User: The target is the flagellar basal body rod protein FlgB.

Target sequence: MNGIYGNSLSLMTKALDGLWKRQEVISNNLANVDTPGYKSKYVTFEDALRKSLENSHTNGREGILKAIEVAPIEVKEVTGRTERLDGNNVDATDEMVEMTRATYQYQYLLNAVNHDLSRLRTVIKGN

Starting binder: LSEAMILAYLRIAILRRLFLQAVEEAKRNGEGSPENEAEAYKEFDRIVARILKEGREAEAAEQ

All structures and binding changes here are computed predictions rather than measurements.

Does the E3S/Y9M variant show enhanced affinity over the starting binder?

Reply: No, predicted affinity is comparable. Ser3 gives up the binder's salt bridge to target Arg101, while flexible Met9 keeps tyrosine's contact with target Ile68 and adds Leu49 and Leu53. Gain and loss may cancel, so the start remains the parent sequence.

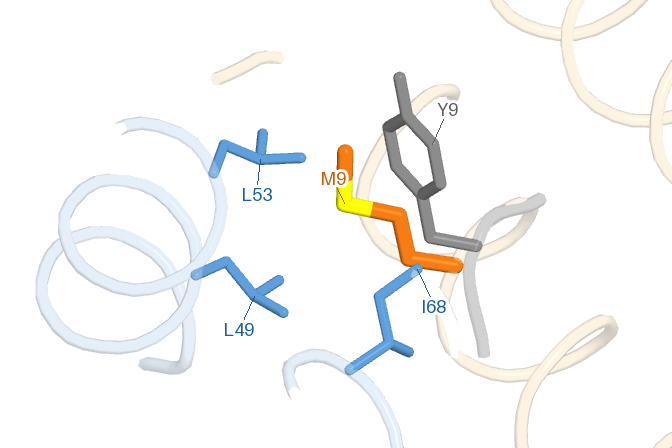
Y9M beside target Leu49, Leu53 and Ile68, with the old side chain gray, the new one orange and target residues blue. The close-ups each come from a single predicted structure, whose polar contacts are dashed; the text goes by what most predictions agree on, which may be fewer bonds.

User: Comment on whether E39D favours or disfavours binding.

Reply: It is predicted to do neither. In the binder's second helix, Glu39 rests against target Val123. The shorter aspartate hardly reaches it, suggesting that this contact matters little.

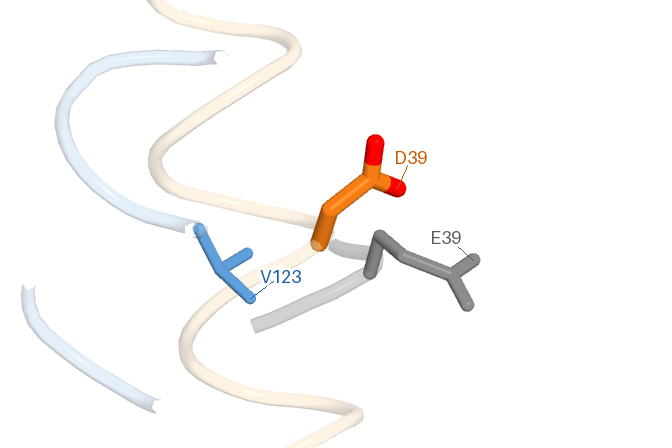
E39D beside target Val123.

User: Would F44M make the binder better?

Reply: Probably not; predicted binding looks unchanged. Methionine meets target Leu120 as phenylalanine does, so an aromatic ring seems unnecessary here.

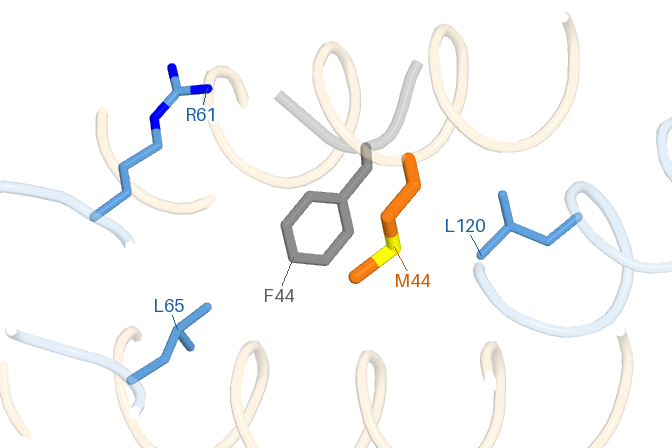
F44M with target Arg61, Leu65 and Leu120.

User: Is the effect of R11E on affinity enhancing, neutral or detrimental?

Reply: Neutral, as modelled. Arg11, in the binder's first helix, hydrogen-bonds to target Tyr108 and forms a salt bridge with Asp116. Glutamate loses both and puts like charges close together, though it still lies against target Leu109 and Ala112. The contacts do not fully explain this tolerance.

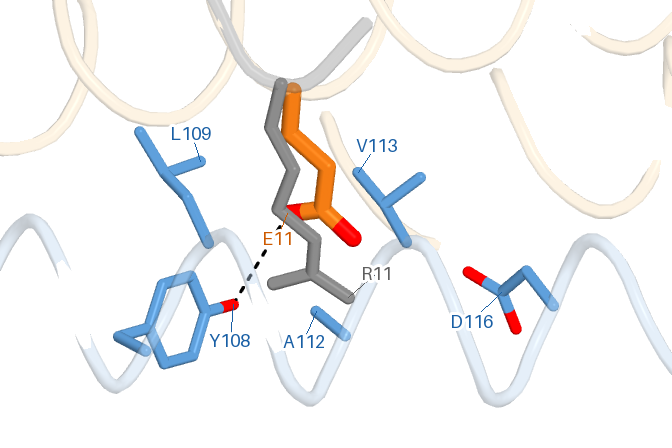
R11E with target Tyr108, Leu109, Ala112 and Asp116.

User: Does L7I enhance affinity over the parent sequence?

Reply: No, computed affinity is comparable. Binder Leu7 nestles against target Gln105, Tyr108 and Leu109, which isoleucine only grazes. Staying hydrophobic may be enough, and new contacts elsewhere, such as binder Leu15 with target Val113, may compensate.

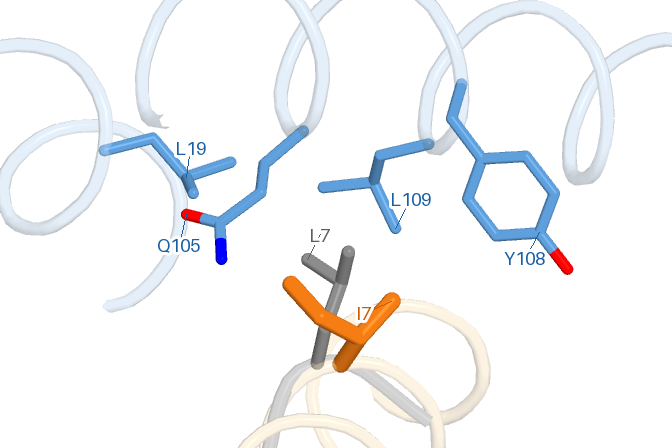
L7I with target Gln105, Tyr108 and Leu109.

User: Does E39R/V48L favour or disfavour binding?

Reply: Neither, by prediction. Binder Arg39 largely loses the contact with target Val123, while Leu48 reaches target Arg61 better than valine does. The charge reversal and extra bulk bring no net change.

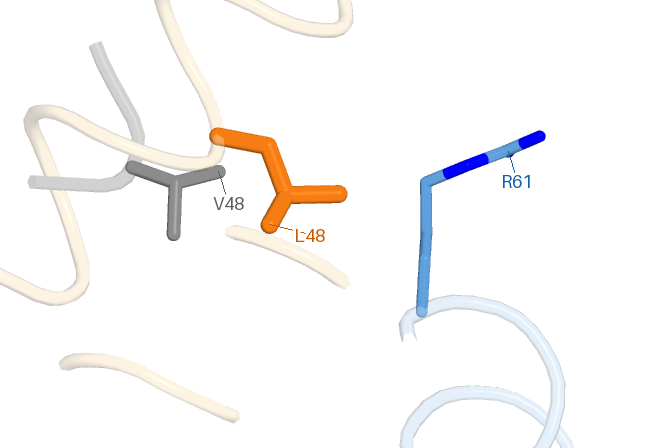
V48L beside target Arg61.

User: Would R17L/N36S improve the binder?

Reply: Probably not; modelled binding looks unchanged. Binder Leu17 keeps arginine's contact with target Leu11, trading the Glu69 salt bridge for contacts with Ser8 and Leu65. Ser36 hydrogen-bonds to the backbone of target Ile124, which asparagine only brushes. The exchange appears roughly even.

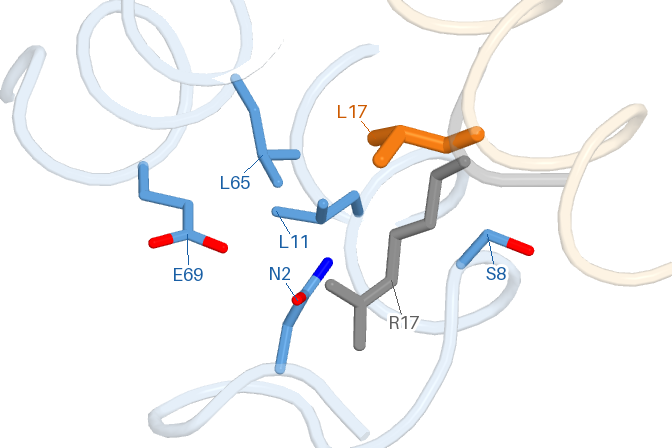
R17L with target Ser8, Leu11, Leu65 and Glu69.

User: How would you classify the effect of E31Q on affinity?

Reply: Neutral, in the prediction. This binder loop residue only skims target Lys125, whether glutamate or glutamine, so removing its charge probably costs little.

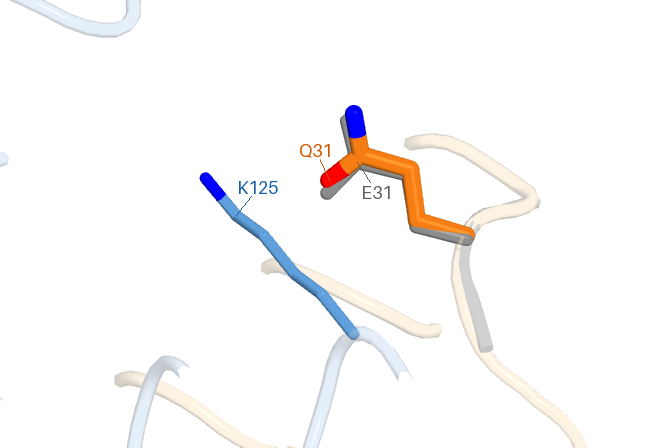
E31Q near target Lys125, with the old binder laid onto the new pose.

User: Does A40S show enhanced affinity over the parent sequence?

Reply: No, it is expected to be comparable. Binder Ser40 sits against target Val123 and Ile124 just as alanine does, apparently small enough to fit despite its hydroxyl.

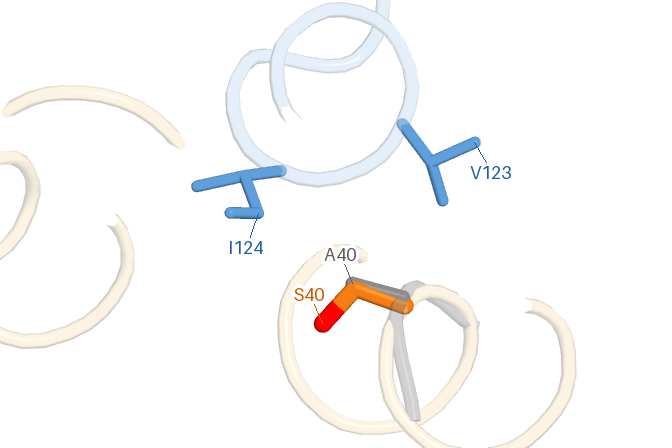
A40S beside target Val123 and Ile124, with the old binder laid onto the new pose.

User: Comment on whether L1M favours or disfavours binding.

Reply: It favours predicted binding. The binder's first residue shifts from target Leu49 to Leu53. Methionine's longer, unbranched chain may settle more easily on that hydrophobic surface, although a few contacts disappear elsewhere and the gain is not fully explained. L1M joins the parent sequence.

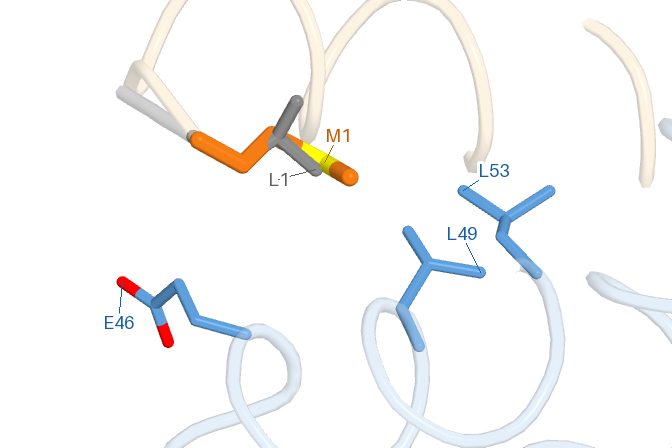
L1M with target Glu46, Leu49 and Leu53.

User: Would L10I/R11Y make the binder better?

Reply: Probably not; predicted binding looks worse. Binder Ile10 exchanges leucine's contacts with target Phe45 and Leu109 for Leu49. Tyr11 loses the Tyr108 hydrogen bond and Asp116 salt bridge on the target, but hydrogen-bonds to Asp116 and the Ala112 backbone and adds contact with Leu109 and Val113. Either mutation could be responsible, and neither is kept.

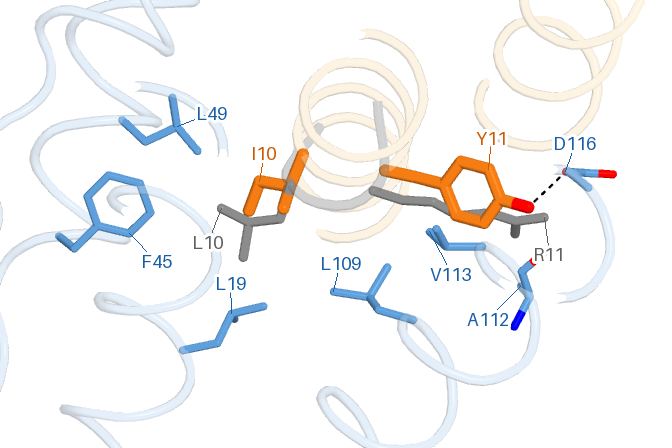
L10I/R11Y with target Phe45, Leu49, Leu109, Ala112, Val113 and Asp116.

User: Classify I14Y/A40G: enhancing, neutral or detrimental?

Reply: Neutral, as computed. Binder Tyr14 keeps isoleucine's contacts with target Leu16 and Val113, swapping Ala15 for Leu109. Gly40, lacking a side chain, loses most contact with target Val123 and Ile124. Together, the added and removed bulk seem tolerated.

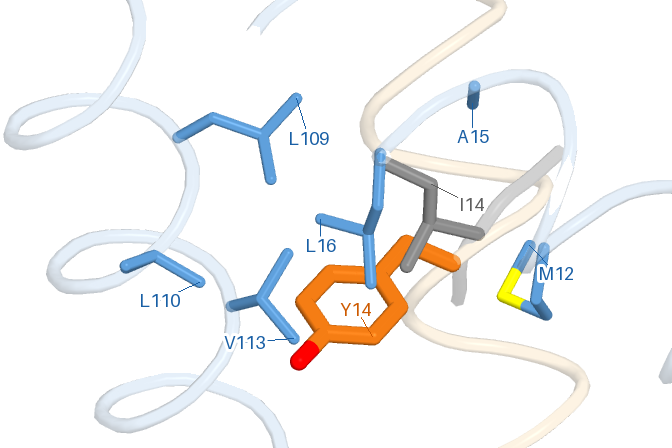
I14Y with target Ala15, Leu16, Leu109 and Val113.

User: Does A40G/R50K enhance affinity over the parent sequence?

Reply: No, predicted affinity is comparable. Gly40 again loosens contact with target Val123 and Ile124. Lys50 loses arginine's salt bridge to target Asp116, but also its unfavourable closeness to Arg119. That relief, and a new salt bridge from binder Glu31 to target Lys125, may offset the losses.

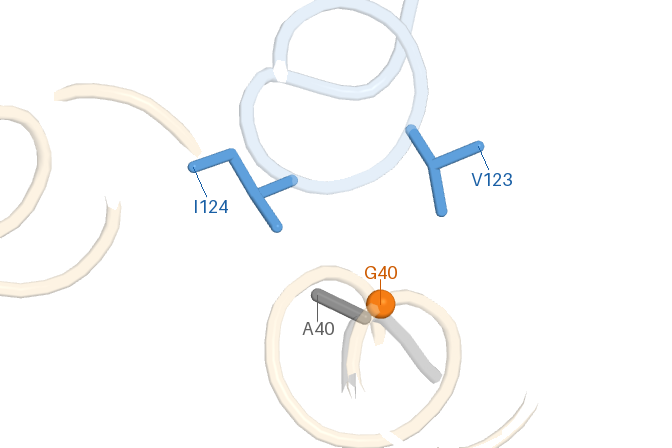
A40G beside target Val123 and Ile124.

User: Does I12F/R16Y favour or disfavour binding?

Reply: It strongly favours binding in the model. Binder Ile12 meets only target Leu65, whereas phenylalanine spreads across Arg61, Ile64 and Leu65. Tyr16 stays against Leu65 while giving up arginine's salt bridge to target Glu69. Binder Met1 also gains backbone hydrogen bonds with target Arg50 and Glu54.

The rings plausibly cover this largely hydrophobic patch better, though this round cannot separate their contributions. Both join the parent sequence.

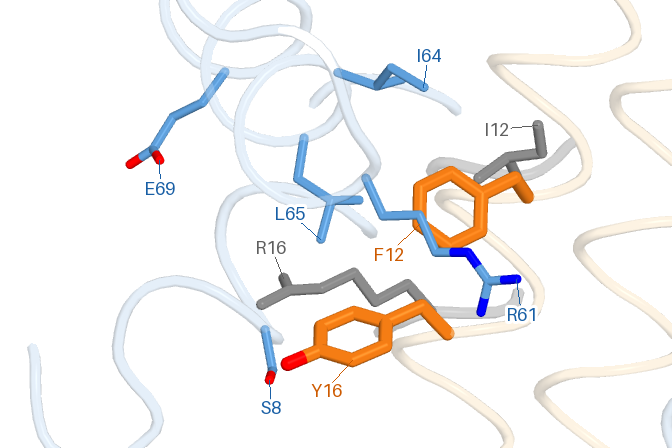
I12F/R16Y with target Arg61, Ile64, Leu65 and Glu69.

User: Would L18I/F19Y improve the binder?

Reply: Probably not; computed binding looks worse. Binder Ile18 keeps target Leu117 but loses leucine's contact with Met12. Tyr19 retains target Leu120 and Ile124, yet brings a hydroxyl to a nonpolar surface. Either the altered branching or the polarity could be the cost, and the parent sequence stands.

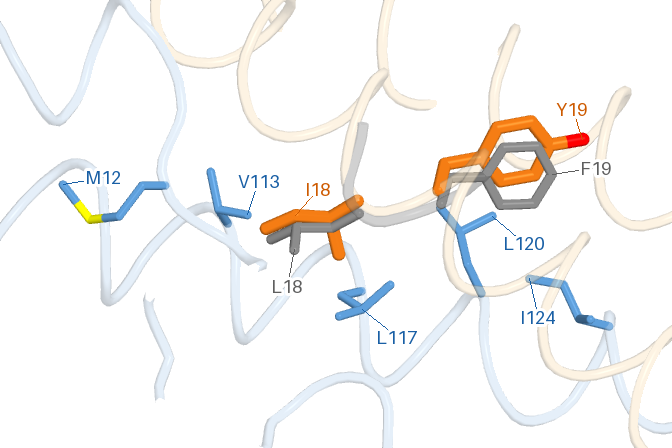
L18I/F19Y with target Met12, Leu117, Leu120 and Ile124.

User: Classify the effect of L7E on affinity.

Reply: Detrimental, by prediction. Glutamate makes only glancing contact with target Gln105 and Leu109, where leucine fits closely. Isoleucine's loose fit is tolerated in an earlier parent sequence, so the likelier problem is a charge beside hydrophobic Leu109. Binder Glu3 also ends up near the like-charged target Glu46. Leu7 stays.

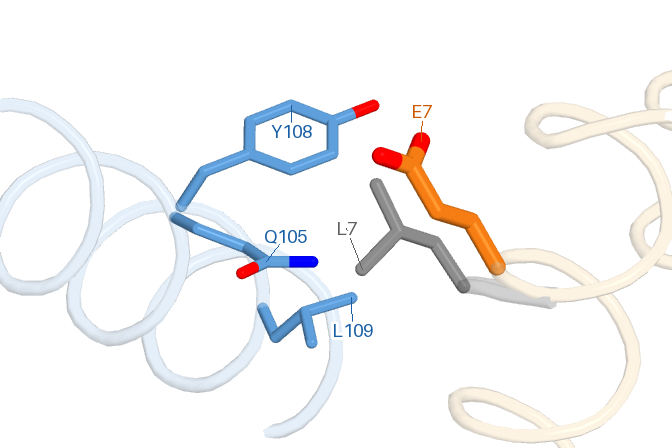
L7E with target Gln105, Tyr108 and Leu109.

User: Does R11A show enhanced affinity over the parent sequence?

Reply: No, predicted affinity is diminished. Alanine loses arginine's hydrogen bond to target Tyr108, salt bridge to Asp116 and contact with Ala112. Since glutamate is tolerated, albeit in an earlier parent sequence, reach may matter more than charge. Bulk is no guarantee, however, as tyrosine fares worse when paired with L10I. Arg11 stays.

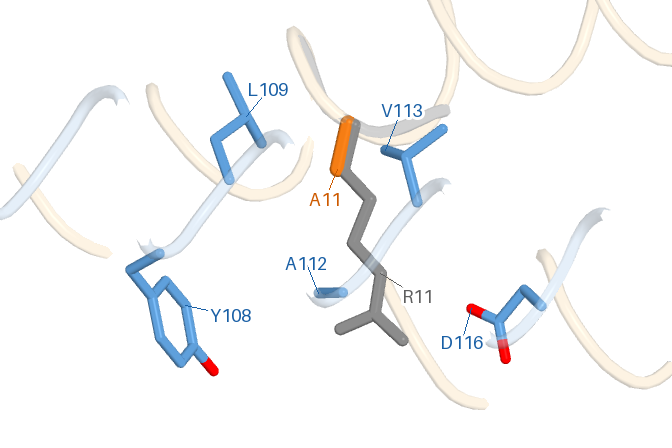
R11A with target Tyr108, Leu109, Ala112, Val113 and Asp116.

User: Which design is best overall, and what does this target want?

Reply: The best carries L1M/I12F/R16Y and is predicted to bind far better than the start, with a confidently modelled interface.

Final binder: MSEAMILAYLRFAILYRLFLQAVEEAKRNGEGSPENEAEAYKEFDRIVARILKEGREAEAAEQ

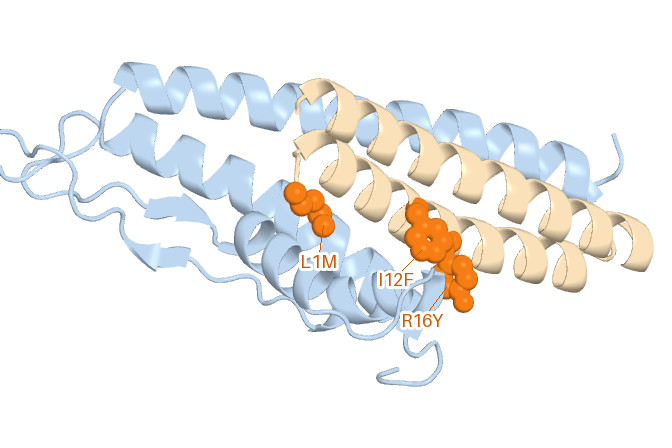
The whole final complex, with the target pale blue, the binder pale orange and side chains that differ from the start as orange spheres.

The predictions favour broad hydrophobic coverage, mostly from the binder's first helix. They prefer Met1 against target Leu53, and the aromatic pair Phe12 and Tyr16 around target Leu65. They support keeping binder Leu7 and Leu10 near target Leu109, and Leu18 and Phe19 along target Leu117, Leu120 and Ile124. Binder position 11 appears to need a side chain that reaches target Ala112, with arginine also engaging Tyr108 and Asp116.

In the binder's loop and second helix, positions 31, 39, 40 and 44 accept the substitutions tried without predicted gain, and several salt bridges look dispensable. The predictions argue against a negative charge at binder position 7, alanine at 11, and the pairs L10I/R11Y and L18I/F19Y.